# Shaping a minibinder against a chicken ADP-ribosyltransferase

A helix-borne phenylalanine marks this site, flanked by loops carrying a glutamate, an arginine and another phenylalanine. The target is the TR mART core domain of erythroblast NAD(P)(+)--arginine ADP-ribosyltransferase from Gallus gallus, and the binder has 86 residues.

Target sequence: ETFAEGWRSATEEWQRRWGRVSSPMVLRQDQAIAVLAYTMEGELYRVFNNATLTAGRSRQHYLSSYPFKTLHFLLSRALHTLQESQTQPCHNVFRGVRGTRFTAQQGTVVRFGQFTSSSLQKKVAEFFGLDTFFSVETCYGVPIKDLSTFPGEDEVLIPPFEQFRVTNSTYTAGRSFIQLRSQGKSS

Starting binder: MSSREIVAEKVRKGVELIEKAAKSEEMKELARKSRKALEELERNGFRDRRTIMVFIRLAINFLVAAGENPELESIARAILAAHQRL

Predicted structure:
């Protein structure tokens, strides 16, 4: 239901933007629609991310109970295709979070465990929140500005499998700062 | 004043600021989208959480395009804070 509503809206947006002209993107139509469905404002990305985070705890749980297999597959394929077309594999990006103060121990390896939006612009990330602020070197994150309905956000989408070393973690005045450097992907 | 009334006042002021400051074609398009979001919100009594968030993101995009505008920045932050309580 949330998927169907989000997919319909994304399909309409794709048709509005590229229905009469050649798409400048290297993506298949369904892959482009999946990126739009995830990135458009609404409930889909929130519900999808929560389910993905839960399912990422084991392959058995994913196979038995995860309800967004198709969206996850298409989105993963889209990012892989976009990554292959990049001239620069790694990006320094930022993510601000309001309402949650994450902590991490310096030197440990972590994952986000869900598709994670970030911005190339620190100011944009700061706007969304400062309770936790991530400074991230991502080597599997992919710029999606050309697909975004909000291109000024300079969005980079990080896949759930990417592993990061925590290179700095401080907690000051009720705010958490976490610096991450890519270590590759989970096996 | 309720959170919804605060959001309404701030969105209305935000649209005015965006329209006044829009110079480039990119900024004018953001202004048109912002006015459309406001018109939708006026029709539904500012009850559509999705459209409130759309406006916030349009304001952020405008700030990136236009540079510094402390009043618009303050408005966008106030809307975001009030929106999370709705």
């Amino acid at each position: 239901e949330t998927f169907a509503e989000g997919w319909r809206s994304a399909t309409e947006e794709w048709q509005r933007r590229w229905g009469r002209v050649s798409s400048p993107m290297v993506l298949r139509q369904d892959q482009a629609i999946a990126v739009l469905a995830y990135t458009m404002e609404g409930e889909l990305y929130r519900v999808f991310n929560n389910a993905t985070l839960t399912a990422g705890r084991s392959r058995q749980h994913y196979l038995s109970s995860y309800p967004f297999k198709t969206l996850h597959f298409l989105l993963s394929r889209a990012l892989h295709t976009l990554q292959e077309s990049q001239t620069q594999p790694c990006h320094n990006v930022f993510r601000g979070v309001r309402g949650t103060r994450f902590t991490a121990q310096q030197g440990t390896v972590v994952r986000f465990g869900q598709f994670t939006s970030s911005s190339l612009q620190k100011k944009v990330a700061e706007f969304f929140g400062l309770d936790t602020f991530f400074s991230v070197e991502t080597c599997y994150g992919v710029p999606i500005k050309d697909l975004s309905t909000f291109p000024g956000e300079d969005e980079v989408l990080i896949p759930p499998f990417e592993q990061f070393r925590v290179t700095n973690s401080t907690y000051t005045a009720g705010r958490s700062f976490i610096q991450l450097r890519s270590q590759g992907k989970s096996s | 004043m309720s959170s919804r009334e605060i959001v309404a006042e701030k969105v209305r002021k935000g649209v005015e600021l965006i329209e006044k400051a829009a110079k480039s074609e990119e900024m004018k398009e953001l202004a048109r989208k912002s006015r459309k979001a406001l018109e939708e919100l006026e029709r539904n009594g500012f009850r559509d959480r999705r459209t409130i968030m759309v406006f916030i993101r349009l304001a952020i995009n405008f700030l990136v395009a236009a540079g510094e505008n402390p009043e618009l920045e303050s408005i966008a932050r106030a809307i975001l804070a009030a929106h999370q309580r709705l």

Every structure and outcome here is a computed estimate, and none has been measured. Each mutant is made from and compared with the parent sequence, meaning the best design so far.

## Helix 3 and its neighbours on helix 4

Were the binder to carry R50N, how would it fare against the parent sequence?

Result: Likely far worse. On binder helix 3, R50 rests against target E41 and G42. Asparagine instead hydrogen-bonds to target Y45 and the G42 backbone, the binder shifts, and its R57 loses a salt bridge to E41. New hydrogen bonds may not repay a displaced helix.

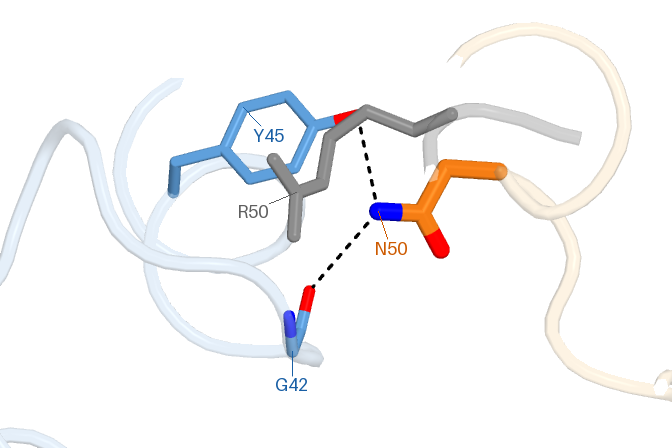
R50N beside target G42 and Y45, with the old binder laid onto the new pose, the old side chain gray, the new orange and target residues blue. Only one of the repeated predictions is pictured each time, with dashes for its possible hydrogen bonds; only those that persist from model to model count as bonds in the text.

Is R50H+R77W good or bad for binding?

Result: Very bad, by prediction. In the parent sequence, R50 meets target E41 and G42, while R77 on helix 4 lies against target F127. The mutant cannot be placed reliably, so its contacts offer no explanation.

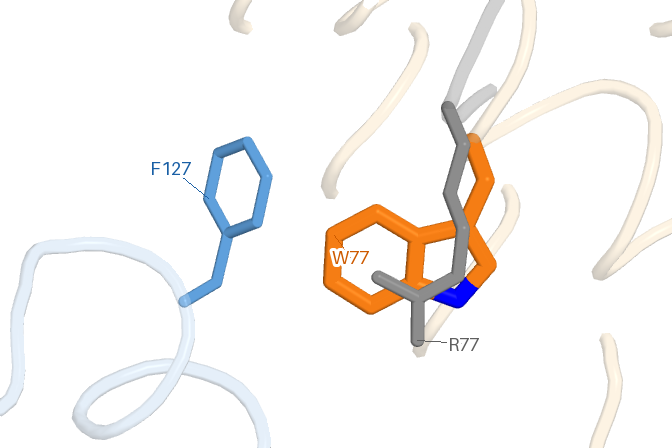
R77W near target F127, with the old binder overlaid on the new pose.

Is the effect of N61D+R77E on affinity positive, negative or null?

Result: Strongly negative in the model, with no dependable pose. Binder N61 had hydrogen-bonded to the backbone of target G152, and R77 had touched F127. Adding negative charge near target E153 and E126 may contribute, though neither replacement is isolated.

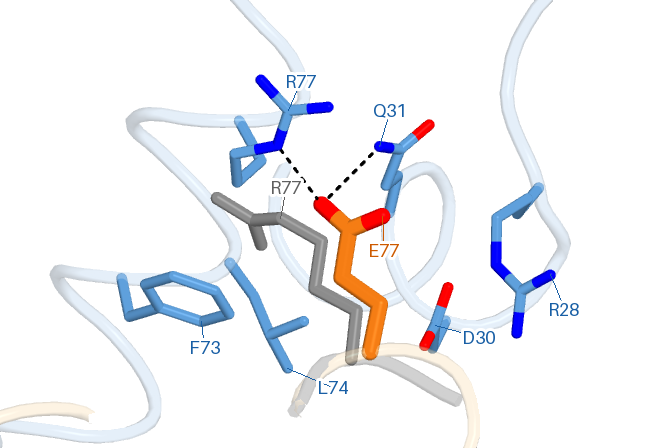
Binder R77E with the target's R28, D30, Q31, F73, L74 and R77, the old binder overlaid on the new pose.

How would a binder with I60M+Q84T fare?

Result: Likely far worse, and its placement is uncertain. Binder I60 on helix 3 normally nestles among target V124, F127 and F128, while Q84 on helix 4 hydrogen-bonds to target R98. Flexible methionine may fit that hydrophobic patch poorly, or threonine may fall short of the arginine.

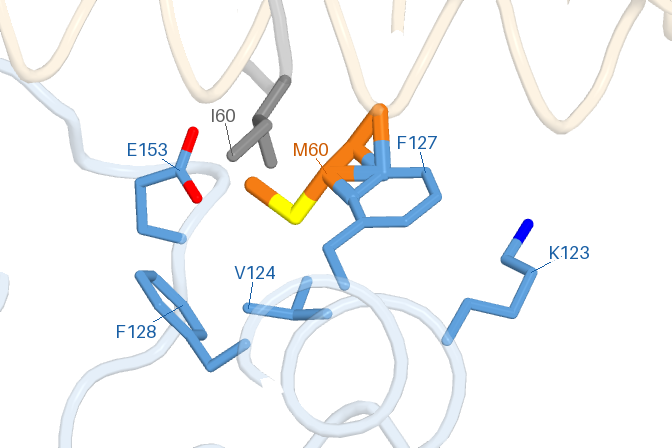
I60M among target K123, V124, F127, F128 and E153.

Good or bad for binding: N61S+R77F?

Result: Predicted to be very bad. Binder S61 only grazes target F150 and G152 and lacks asparagine's backbone hydrogen bond. F77 keeps contact with target F127, but binder Q84 loses its hydrogen bond to R98. Serine is plausibly too short for this loop.

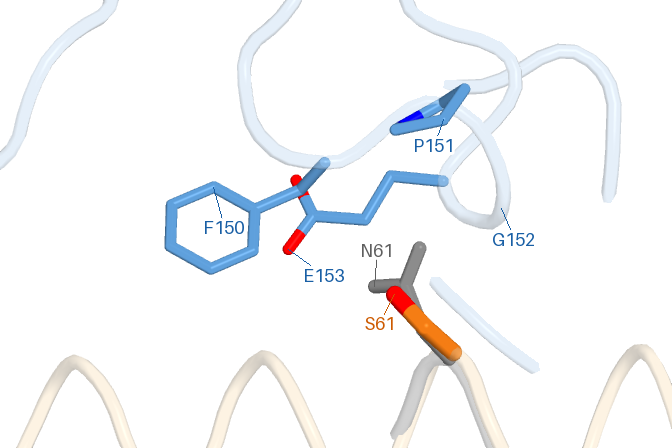
N61S beside target F150, P151, G152 and E153.

Does V54Y+R77F have a positive, negative or null effect on affinity?

Result: A large negative effect is expected. On helix 3, V54 touches target E41, whereas tyrosine meets F150. Binder F77 stays on target F127, but R50 and M53 both leave E41, suggesting that the bulky tyrosine disturbs this end of the helix.

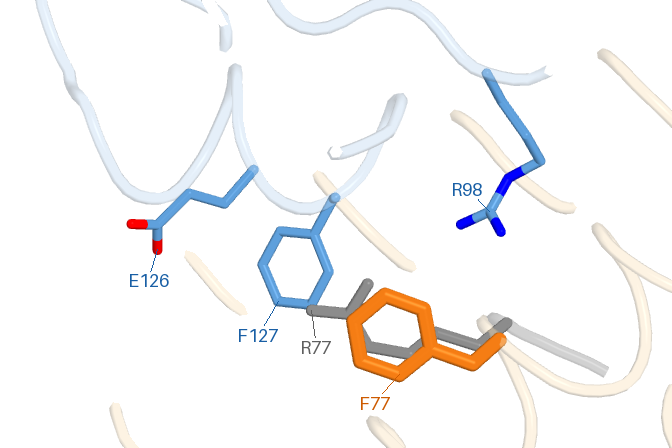
R77F beside target R98, E126 and F127.

Were the binder to carry L58W+N61L, how would it compare?

Result: Likely worse. Tryptophan keeps the contact that L58, on helix 3, makes with target F150. Binder L61 lies against target F150, G152 and E153, but its side chain cannot hydrogen-bond. The lost bond to G152 may matter, as may binder A76 parting from F127.

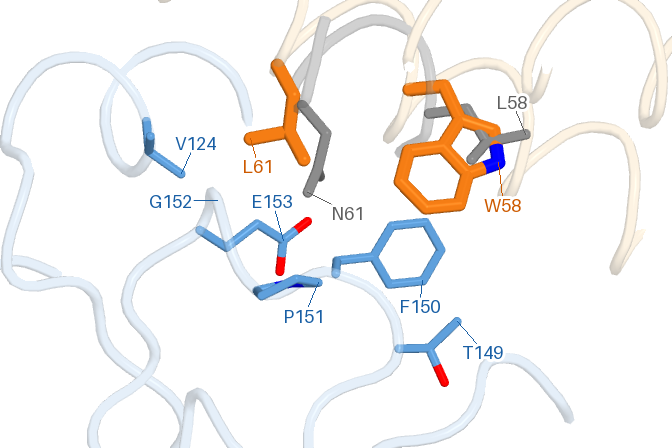
L58W+N61L with target V124 and T149 through E153.

## The end of helix 4 and target R98

Is Q84W good or bad for binding?

Result: Bad, in the prediction. Tryptophan still leans on target R98 but gives up glutamine's hydrogen bond. Farther away, binder M53 leaves target E41 and F128. A new salt bridge from binder E73 to target K123 apparently does not compensate.

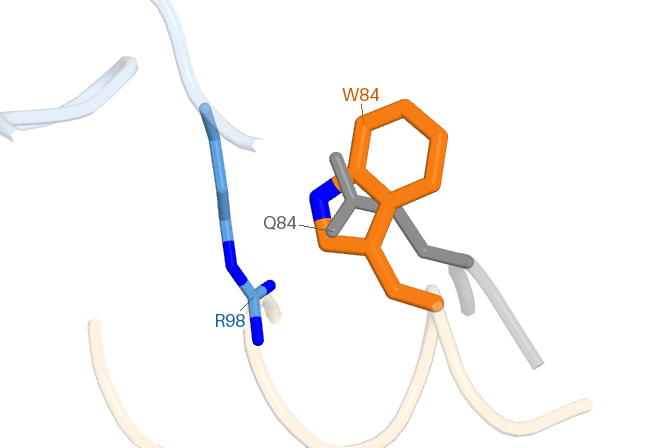
Q84W beside target R98.

Is the effect of Q84D positive, negative or null?

Result: Computed to be strongly negative. Aspartate looks like a natural partner for target R98, yet it makes only a backbone hydrogen bond there. The pose moves, separating binder R50 and M53 from target E41, and N61 from F150. Opposite charges presumably need suitable geometry to pair.

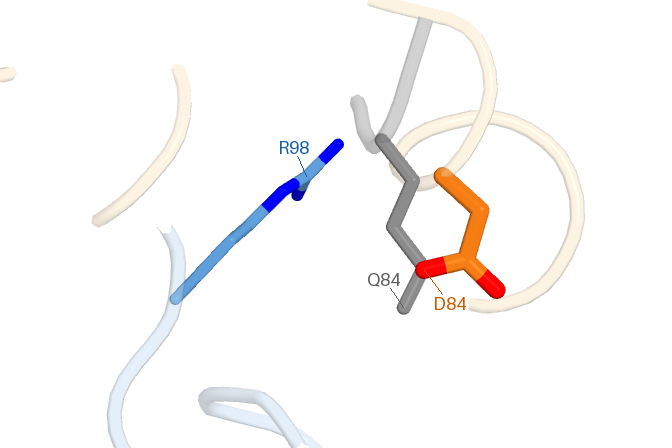
Q84D near target R98, with the old binder overlaid on the new pose.

How would A76I+Q84H fare against the parent sequence?

Result: Likely better, and this mutant becomes the parent sequence. On helix 4, isoleucine offers target F127 more hydrophobic surface than alanine does. Histidine lies against target R98 without glutamine's hydrogen bond, so that bond appears dispensable. Either replacement could supply the gain.

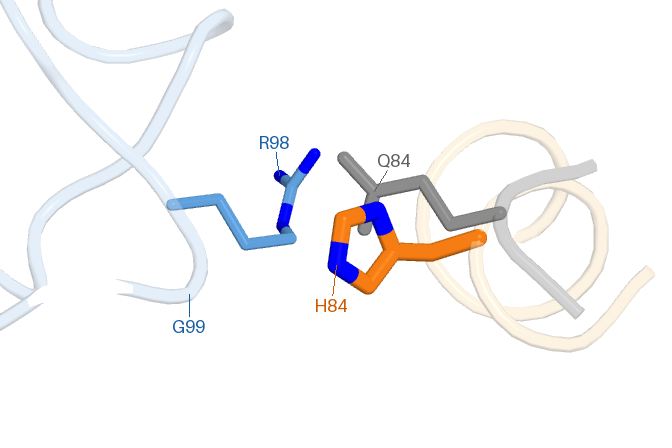
Q84H beside target R98 and G99.

## Along helix 3

Good or bad for binding: L63A+R77E?

Result: Modelled as very bad. Binder A63 still touches target F127, though with a smaller side chain than leucine. Position 77 leaves F127 to form a salt bridge with target R98, and binder I60 loses V124. Thinner hydrophobic coverage may outweigh the new charge pair.

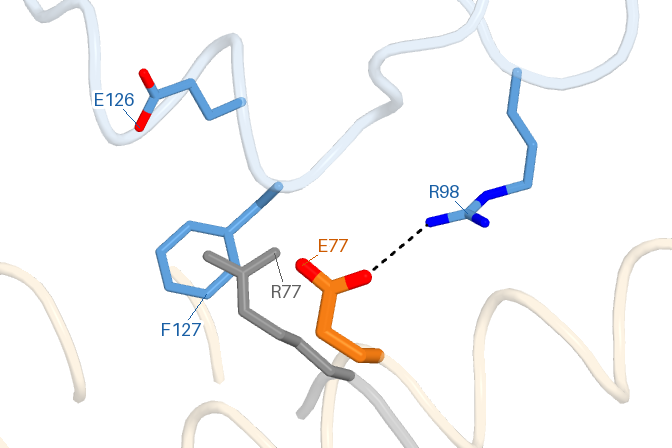
R77E beside target R98, E126 and F127.

Is the effect of R57Y+V64L on affinity positive, negative or null?

Result: Predicted to be strongly negative, with no trustworthy pose. Binder R57 forms salt bridges with target E41 and E153, which neutral tyrosine cannot reproduce. That seems the likelier cause, although V64, which only skims target Q121, V124 and G152, also changes.

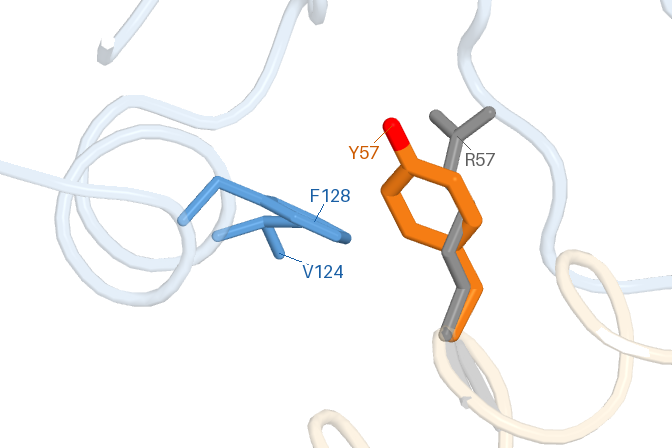
R57Y near target V124 and F128, with the old binder overlaid on the new pose.

Were the binder to carry M53R+V54W, how would it do?

Result: Likely far worse. Both positions keep contact with target E41. R53 adds salt bridges to E41 and E43 but approaches the target's positive R46, while W54 reaches F150. Binder L58 loses F150 and I60 loses V124, so crowding and repulsion may both contribute.

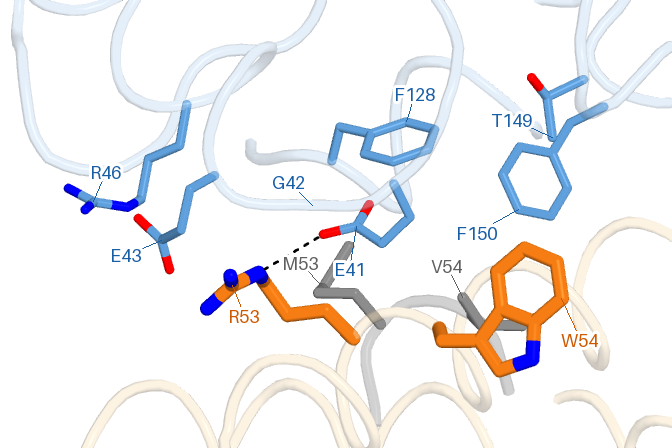
M53R+V54W with target E41, G42, E43, R46, F128, T149 and F150.

Is V15A+N61D good or bad for binding?

Result: Expected to be very bad, and no reliable pose emerges. Binder V15, on helix 1, has no steady target contact, though shrinking it could loosen the fold. Aspartate removes the hydrogen-bond donor of N61, which may upset its link to target G152.

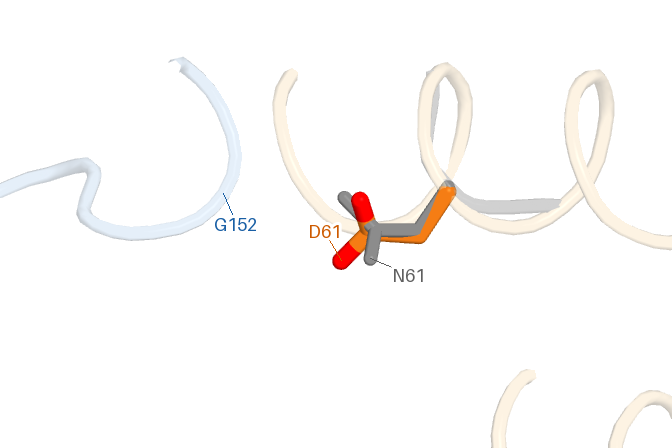
N61D near target G152, with the old binder overlaid on the new pose.

Is the effect of S34A+N61E positive, negative or null?

Result: About null in the model, and the parent sequence stays. Binder position 34, on helix 2, makes no lasting target contact either way. E61 keeps a hydrogen bond to the target's G152 backbone and adds one to that of E153, despite the nearby like charge. Its length may allow a fit that aspartate cannot manage.

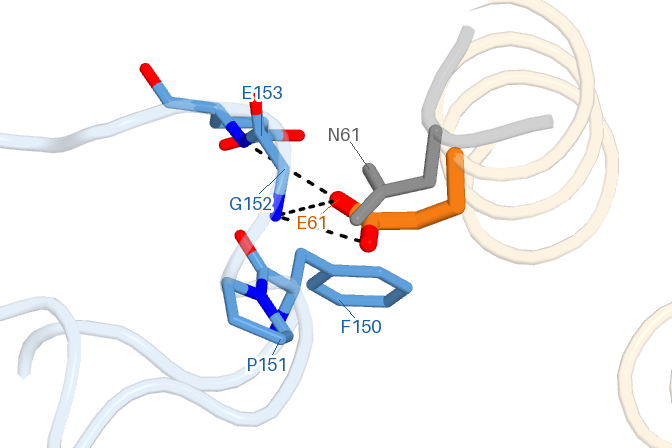
N61E beside target F150, P151, G152 and E153.

## Helix 4 between target F127 and R98

How would a binder with R77F+L80G fare?

Result: Likely slightly better, and both replacements join the parent sequence. F77 meets target E126 as well as F127, while G80 gives up leucine's contact with F127 and just brushes R98. Binder V64 gains target G152, and H84 gains G99. Removing leucine may make room for the ring. R77F also appears in far worse mutants above, so its context seems to matter.

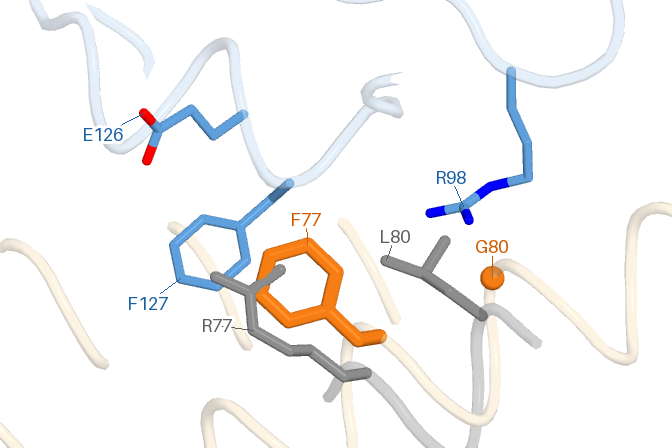
R77F+L80G beside target R98, E126 and F127.

Good or bad for binding: A81D?

Result: Slightly good, by prediction, and it is carried forward. Alanine hardly reaches target R98, whereas aspartate forms a salt bridge with it. As the only replacement, it earns the credit. The contrast with Q84D suggests that position 81 aims the charge more suitably.

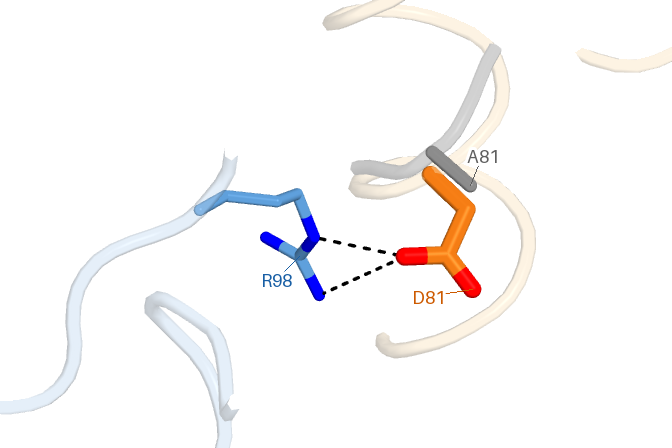
A81D beside target R98.

## The whole interface

The best design carries A76I+R77F+L80G+A81D+Q84H. It is predicted to be far better than the start, with a confidently modelled interface.

Final binder: MSSREIVAEKVRKGVELIEKAAKSEEMKELARKSRKALEELERNGFRDRRTIMVFIRLAINFLVAAGENPELESIIFAIGDAHHRL

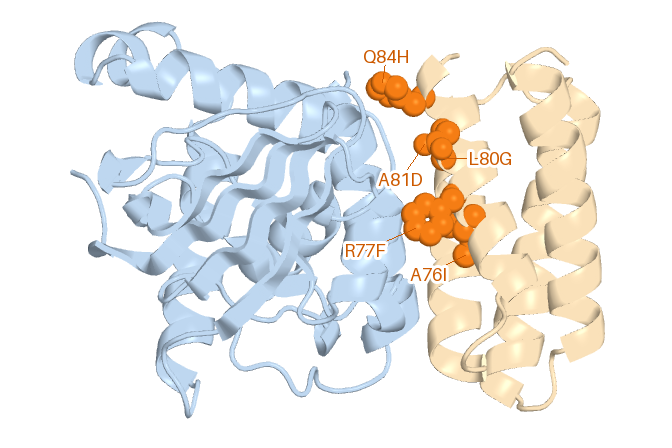
The final complex, with the target pale blue, the binder pale orange and side chains that differ from the start as orange spheres.

On binder helix 3, the predictions favor R57 between target E41 and E153, with R50, M53 and a compact V54 around E41. They favor aliphatic side chains on the hydrophobic surfaces: L58 on target F150, I60 among V124, F127 and F128, and L63 on F127. Binder position 61 does best with a side chain that hydrogen-bonds to the G152 backbone, as asparagine and glutamate do.

On helix 4, they favor hydrophobic I76 and F77 against target F127, accompanied by a small residue at 80. At the edges, binder E73 pairs with target K123, D81 pairs with R98, and H84 rests against R98 and G99.

The predictions disfavor asparagine at binder position 50 and aspartate or tryptophan at 84. On the less direct evidence of paired replacements, they also disfavor large aromatics at 54, loss of arginine at 57, aspartate, serine or leucine at 61, and glutamate at 77. A new salt bridge appears to help only when the surrounding contacts survive.